# Mutating a minibinder against a Bacillales DUF1257 protein

The target is a DUF1257 domain-containing protein from Bacillales.

Target sequence: MSHFAGYEMKVDNLEYLKKALTEMGYSYKENTTITDWAHQTRQVKLAVVDKNGKLMALGFNEKQTAKGVSYEAVADWFMVPGGQRQFSDTVAQLHDKYRVLDICEENRWNVNAEDIVVNDKGEIEIMATQWS

Starting binder: SPDDVPPGQDWLIVRLQRLTEEEEAAAAAELASGILPLRLNSRGDYVVRVAPGMTMEPPASLPPDRQERILKVARDLFRSSSPGYTGDVEFRIQ

The predicted pose of the binder on its target:
Amino acid sequence: MSHFAGYEMKVDNLEYLKKALTEMGYSYKENTTITDWAHQTRQVKLAVVDKNGKLMALGFNEKQTAKGVSYEAVADWFMVPGGQRQFSDTVAQLHDKYRVLDICEENRWNVNAEDIVVNDKGEIEIMATQWS
Amino acid sequence: SPDDVPPGQDWLIVRLQRLTEEEEAAAAAELASGILPLRLNSRGDYVVRVAPGMTMEPPASLPPDRQERILKVARDLFRSSSPGYTGDVEFRIQ
């Protein structure tokens, strides 16, 4: 019996997903197979590689939804540090940070590095300014 | 800090949240309206909750060009958000 379980992520952009993983200290491998604790395999569009260069039992696949393309995380969640909820929420939050930063740049909003902070509620705050 | 921004510049603060299940349920109920109202904080700055596919209505009493500039912020930041994302934006748009 496979220990892989799917989790629909709140992410829709592969490049922001890659940037989120990199910021978390991971790397990745595209279009490969991952293996669970019981030696069962799953094909994934993006597999997560840990800080030691080891392929994890964790990856992502594209899903079609009523609102368009979304990414599903596929993992043996007992093998994922911090567990499903914490990993998934961190990825989604960082993915959206990169989205907001790109939107700011495209629209000429200035964001300095010191204007991106994590507050005491664990929210990422991005402050932007613009000449009118 | 918004207090340090010169009066001739606009500013915005985007807060990207990790929501609890209770907060997700409350946000989903608010999202059902399709339009998120602008609120004023205690300092008189505009605040709005950001959600995918939502719009906001600037106060009709504002000059039309200021209304359009506020709507541009909404179109640029809110319509392209990830599925299920919810957060806050505070801003001064002059």
């Amino acid at each position: 019996m496979s220990h892989f379980a799917g989790y629909e992520m709140k992410v829709d952009n592969l490049e922001y997903l890659k940037k989120a993983l990199t910021e978390m200290g991971y790397s990745y491998k595209e279009n490969t197979t991952i293996t669970d604790w019981a030696h069962q395999t799953r094909q994934v569009k993006l597999a997560v590689v840990d800080k030691n260069g080891k392929l994890m039992a964790l990856g992502f696949n594209e899903k079609q939804t009523a609102k368009g393309v979304s990414y599903e995380a596929v993992a043996d969640w007992f093998m994922v540090p911090g567990g499903q909820r914490q990993f998934s929420d961190t990825v989604a939050q960082l993915h959206d940070k990169y989205r907001v930063l790109d939107i700011c740049e495209e629209n000429r909003w200035n964001v300095n590095a010191e204007d991106i902070v994590v507050n005491d509620k664990g929210e990422i705050e991005i402050m932007a300014t613009q000449w009118s | 800090s918004p207090d340090d921004v010169p009066p001739g510049q606009d500013w915005l603060i985007v807060r990207l949240q990790r929501l609890t299940e209770e907060e997700e349920a409350a946000a989903a109920a608010e999202l059902a309206s399709g339009i998120l109202p602008l609120r004023l904080n205690s300092r008189g700055d505009y605040v709005v909750r950001v959600a995918p596919g939502m719009t906001m209505e600037p106060p009709a009493s504002l000059p039309p060009d200021r209304q359009e500039r506020i709507l541009k912020v909404a179109r640029d930041l809110f319509r392209s958000s990830s599925p299920g994302y919810t957060g806050d934006v505070e801003f001064r748009i002059q």

All structures and outcomes here are computed predictions, and none has been tested experimentally.

## The N-terminal loop and first strand

With G8L, predicted binding worsens. The binder's G8 sits in the loop before its first strand and makes a backbone hydrogen bond to target S132. Leucine still bonds to S132 and adds packing on target W131, so the contacts don't explain the loss. The loop may need glycine's flexibility, and the starting design remains the baseline.

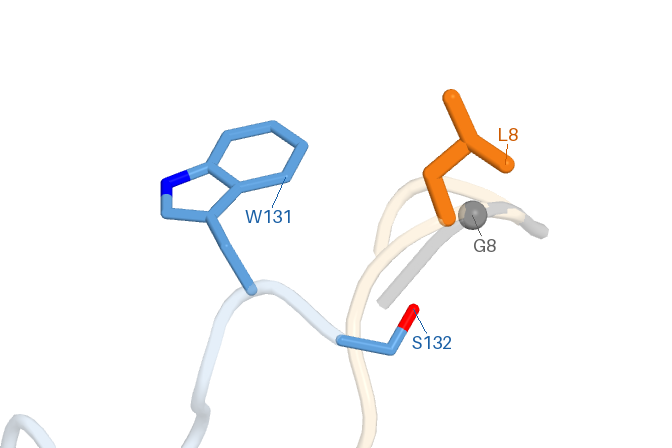
G8L beside target W131 and S132, with the old side chain gray, the new one orange and target residues blue. Only one of the repeated predictions is pictured each time, with dashes for its possible hydrogen bonds; the discussion ignores those that don't recur across predictions.

R15E seems to hurt modelled binding. On the binder's first strand, R15 forms a salt bridge with target E125. Glutamate instead puts a negative charge near both E123 and E125, and the hydrogen bond from binder Q17 to E123 disappears. Repulsion from this acidic patch is the likely cause, and R15 stays.

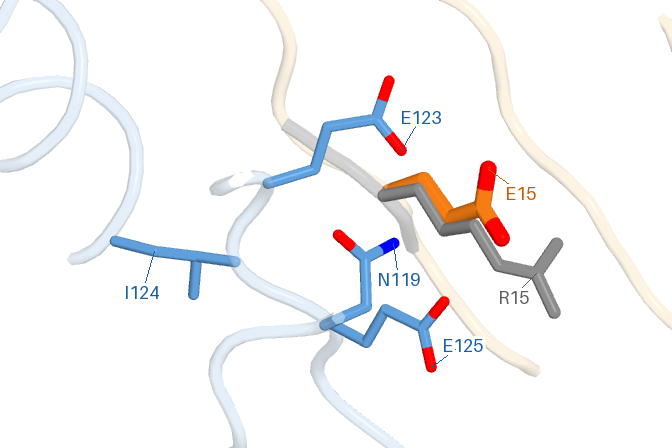
R15E with target N119, E123, I124 and E125.

## The C-terminal strand and nearby loops

Relative to the baseline, R92V strengthens the predicted association. Neither side chain makes steady contact with the target from this spot on the binder's last strand. Elsewhere, binder Q9 and D10 gain hydrogen bonds to target T129, while V5, G8 and Q17 lose contacts. Valine suits β-strands, so the benefit may come indirectly through the binder's fold. R92V joins the baseline.

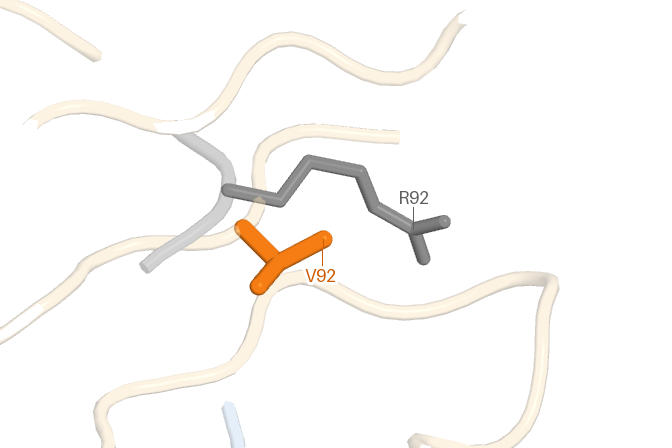
R92V, with no target residue close enough to be drawn.

The Y85R variant is predicted to perform worse than this baseline. The binder's loop tyrosine lies across target K10, D89, A92, Q93 and D96 and hydrogen-bonds to D89. Arginine forms a salt bridge with D89 but keeps only the A92 packing, and binder R18 loses its own salt bridge to D89. The ring's broad coverage appears to be worth more than the new charge pair, so Y85 stays.

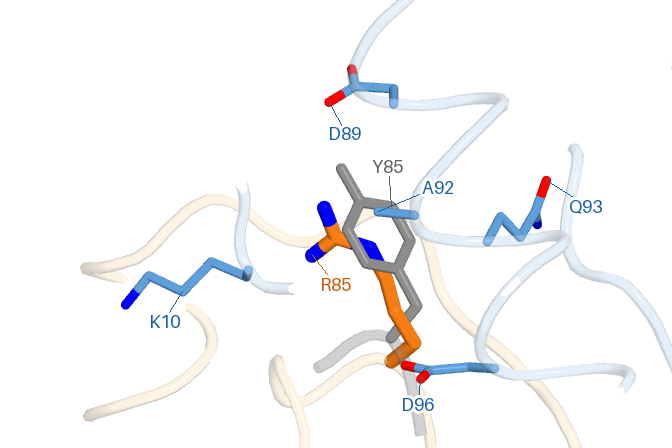
Y85R with target K10, D89, A92, Q93 and D96.

For P6A+P58F+G84A, the computed effect is strongly favorable. In the binder's loops, A6 packs on target W131, where proline had no steady contact, and A84 packs on target K67, where glycine only grazed K10 and D96. Position 58, on the fourth strand, has no steady target contact either way. Binder V5 and G8 regain contacts with target T129 and S132, while Q9 and D10 let go of T129. This variant cannot tell us which mutation matters, and all three enter the baseline.

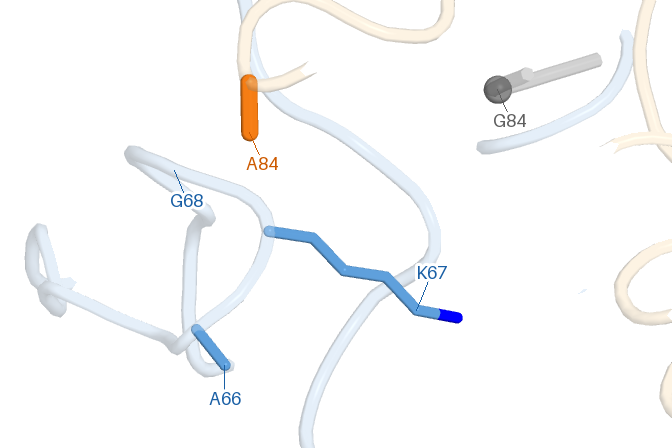
G84A near target A66, K67 and G68, with the old binder laid onto the new pose.

## Side chains along the paired strand

With I13V, predicted binding holds. Both side chains pack on target M127 from the binder's first strand, which pairs with the target's C-terminal strand. Both are β-branched and hydrophobic, and isoleucine's extra carbon seems unnecessary. The baseline keeps I13.

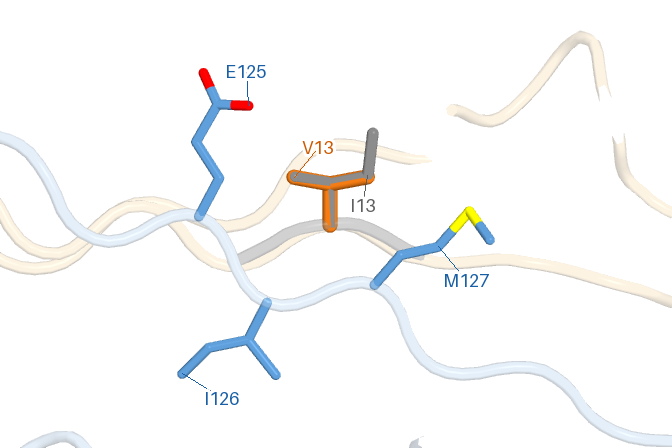
I13V with target E125, I126 and M127.

Q9Y seems not to matter for modelled binding. At the start of the same binder strand, tyrosine packs on target Q130 and W131 just as glutamine does. An aromatic neighbor for the tryptophan apparently offers no advantage, and it is not adopted.

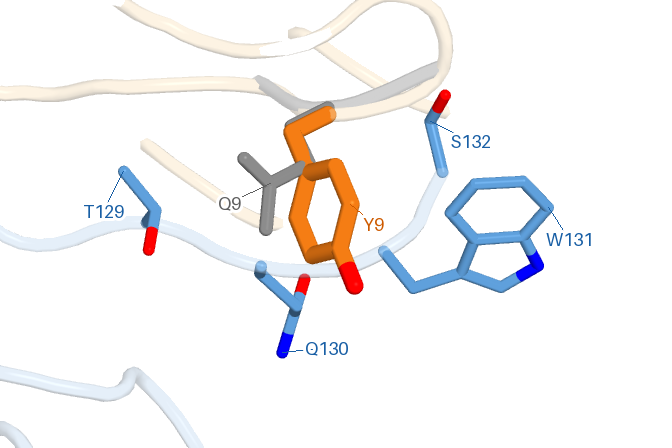
Q9Y with target T129, Q130, W131 and S132.

D10T leaves the predicted association unchanged. Like the binder's aspartate, threonine packs on target W109 and pairs its backbone with Q130. That hydrogen bonding needs no particular side chain, which probably explains why the charge is dispensable. D10 stays.

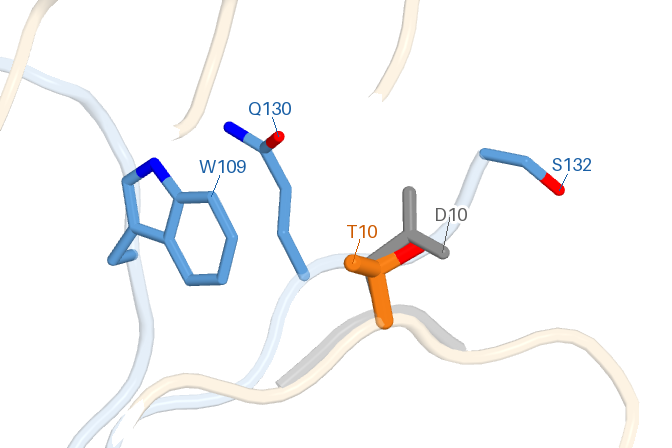
D10T with target W109, Q130 and S132.

The Q9L+R69L+S81Y variant is predicted to perform on par with the baseline. Binder L9 adds target T129 to the existing packing on Q130 and W131. On the binder's second helix, position 69 only skims the area around target W109 and Q130, and position 81 only brushes R99 and, as tyrosine, D96. More hydrophobic side chains at these margins bring no net gain, and none is kept.

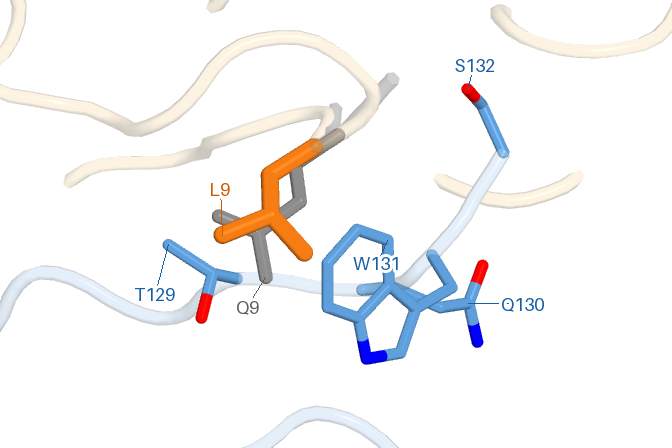
Q9L with target T129, Q130, W131 and S132.

## The binder's helices and surrounding contacts

E21Q has no appreciable computed effect. E21, on the binder's first helix, forms a salt bridge with target R85, while glutamine makes no steady contact. Surface charge pairs compete with water and often contribute little, which may be the case here. The baseline keeps E21.

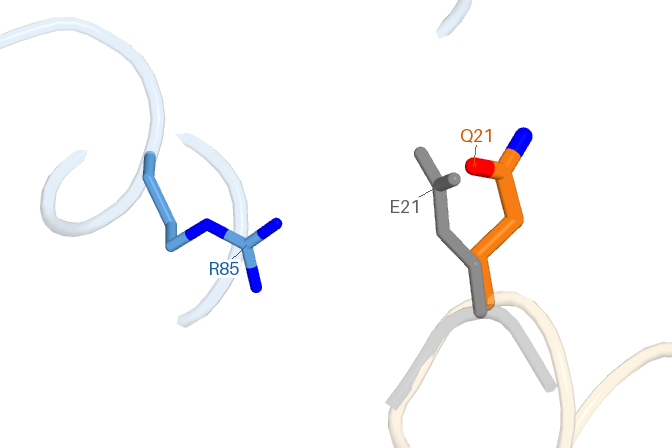
E21Q with target R85.

When A84G restores the original loop glycine, predicted binding holds. The binder's packing on target K67 fades to a slight touch, so the alanine methyl is unlikely to account for the earlier large gain by itself. A84 nevertheless stays in the baseline.

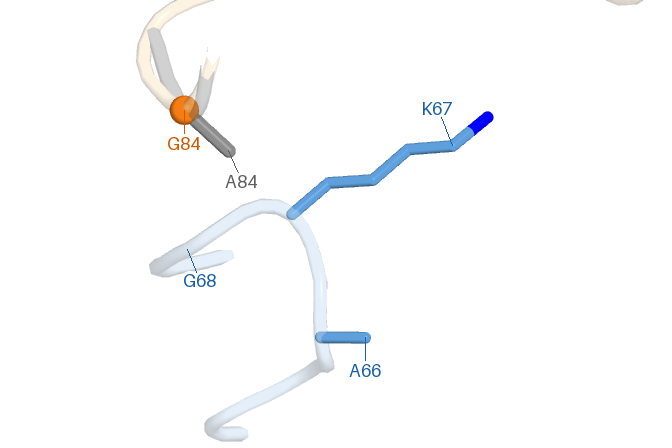
A84G with target A66, K67 and G68.

V5M+I13V+R15Q seems to make little difference to modelled binding. Binder M5 keeps the loop's packing on target T129 but loses M127, which V13 still contacts. Q15 replaces the salt bridge to target E125 with a neutral hydrogen bond. Set beside R15E, this suggests that avoiding a negative charge here matters more than supplying a positive one. The baseline is unchanged.

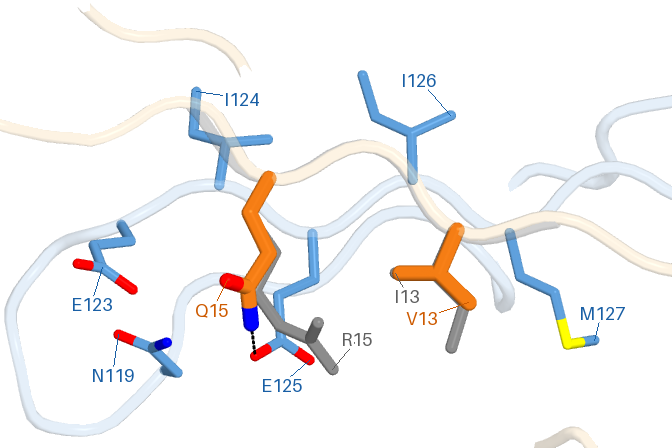
R15Q and I13V with target E123, I124, E125, I126 and M127.

L77W does not shift the predicted association. From the binder's second helix, L77 packs on V100 and I103 of a target helix. Tryptophan keeps both and reaches C104, while binder D76 loses its packing on I103. This hydrophobic patch seems to have room for a larger side chain without rewarding it, so L77 stays.

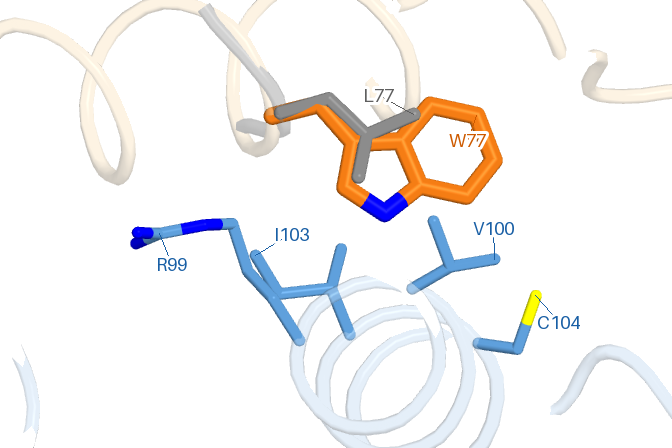
L77W with target R99, V100, I103 and C104.

The A6P+R15T+D76E variant is expected to bind about as well as the baseline. Binder P6 gives up the packing on target W131, and T15 trades the E125 salt bridge for packing on E123. On the second helix, E76 keeps aspartate's contact with target I103 and hydrogen bond to N107, but comes close to the like-charged E106. Unless the mutations offset one another, neither the A6 contact nor the R15 salt bridge is essential. None is carried forward.

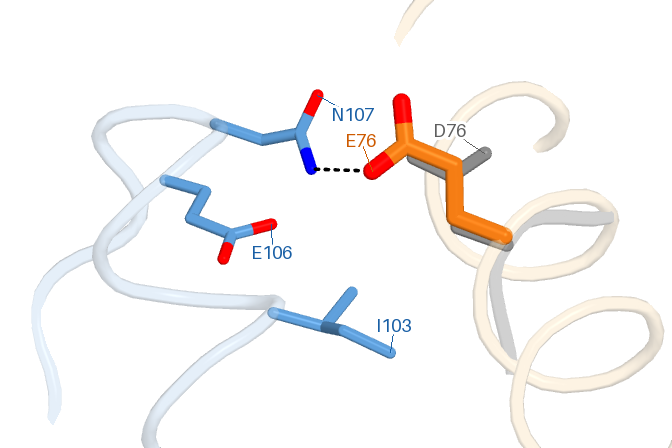
D76E with target I103, E106 and N107.

For Q9N+R18Q+R69L, the computed effect is neutral. Binder N9 retains its packing and adds a hydrogen bond to the backbone of target W131, while L69 remains peripheral. In the loop after the first strand, Q18 keeps arginine's contacts with target D89 and Q93 but loses the hydrogen bond to T90. A neutral polar side chain seems adequate there, at least in this combination, and the baseline stands.

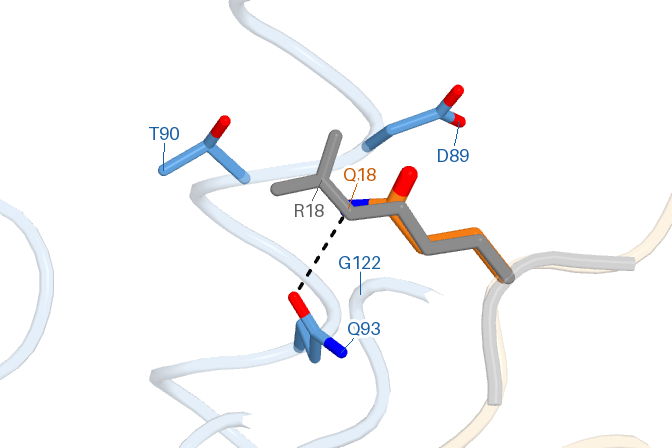
R18Q with target D89, T90, Q93 and G122.

With V73N, predicted binding stays level. V73, on the binder's second helix, packs on target N107 and W109. Asparagine keeps the W109 contact and hydrogen-bonds to N107, plausibly an even trade at a site bordered by both a ring and an amide. V73 is retained.

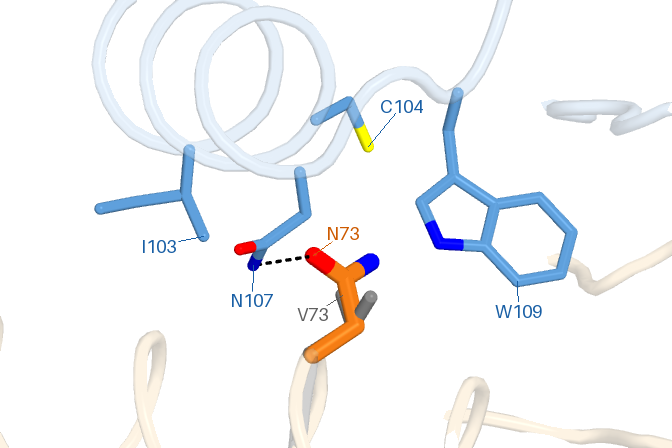
V73N with target I103, C104, N107 and W109.

## The first strand and second helix together

Q9E+L12S+K72F seems to hurt modelled binding severely. The complex can no longer be placed with confidence, so there are no new contacts to interpret. In the baseline, binder Q9 packs on target Q130 and W131, L12 packs on W109 and A128 while pairing its backbone with A128, and K72 hydrogen-bonds to N107. Serine would remove hydrophobic bulk from the middle of the strand, and phenylalanine cannot make lysine's side-chain hydrogen bond. Either could contribute, as could the new charge at position 9. The variant is dropped.

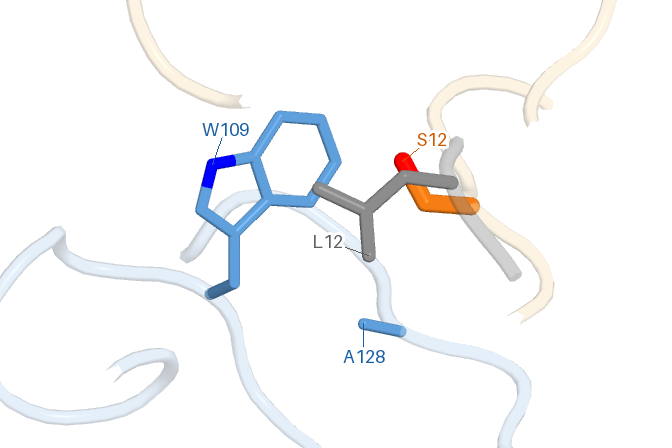
L12S with target W109 and A128.

Q9E alone leaves the predicted association as it is. The binder's glutamate packs on target Q130 and W131 and also reaches T129. The preceding large loss therefore probably involves L12S, K72F or both, though their effects are not separated. The baseline keeps Q9.

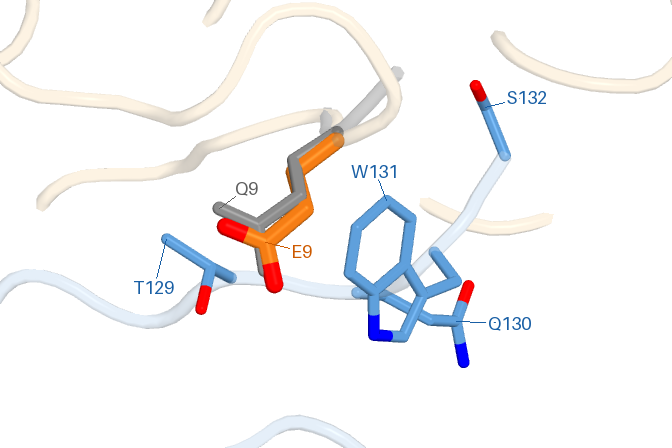
Q9E with target T129, Q130, W131 and S132.

The V5P+Q9N+L77F variant is predicted to match the baseline. Binder P5 loses valine's contacts with target M127 and T129, and N9 packs only on W131. F77 covers target V100 and I103 as leucine does. This fits a forgiving N-terminal region and a helical patch that accepts several large hydrophobic residues. These mutations are not kept.

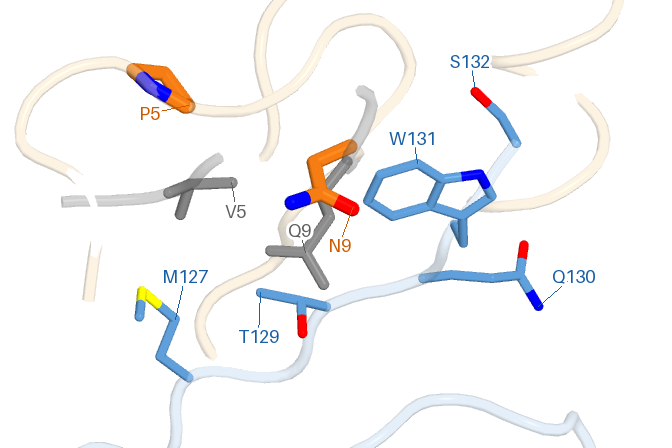
Q9N and V5P with target M127, T129, Q130, W131 and S132.

## The whole interface

The best design carries P6A+P58F+G84A+R92V. It is predicted to bind far better than the start, with a confidently modelled interface.

Final binder: SPDDVAPGQDWLIVRLQRLTEEEEAAAAAELASGILPLRLNSRGDYVVRVAPGMTMEFPASLPPDRQERILKVARDLFRSSSPAYTGDVEFVIQ

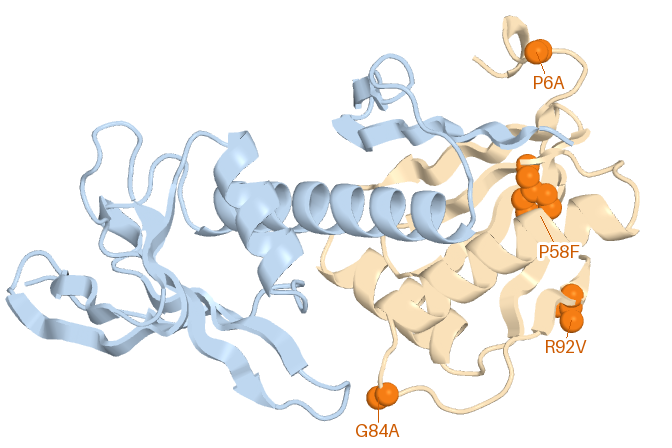
The whole final complex, with the target pale blue, the binder pale orange and side chains that differ from the start as orange spheres.

The predictions favor a binder strand paired along the target's C-terminal strand, with the backbones of binder D10, L12, V14 and L16 bonded to target Q130, A128, I126 and I124. Hydrophobic side chains accompany that pairing: L12 on target W109, V14 on V100 and L16 on I124. V14 and L16 are never mutated, so their importance is inferred from contacts alone.

Beside the strand, the models accept leucine, phenylalanine or tryptophan at binder position 77 against target V100 and I103, and place polar K72 and D76 against target N107. They prefer glycine to leucine at binder position 8, tyrosine to arginine at 85, and a positive or neutral residue at 15. Position 9 is broadly tolerant. Away from the interface, they favor valine over arginine at 92. F58 is worth retaining as part of the strongly favorable trio, although its own contribution is never isolated.

The predictions argue against an acidic residue facing target E123 and E125, and against giving up binder L12 and K72 together. They also suggest that an extra contact or salt bridge is not, by itself, a reason to expect tighter binding.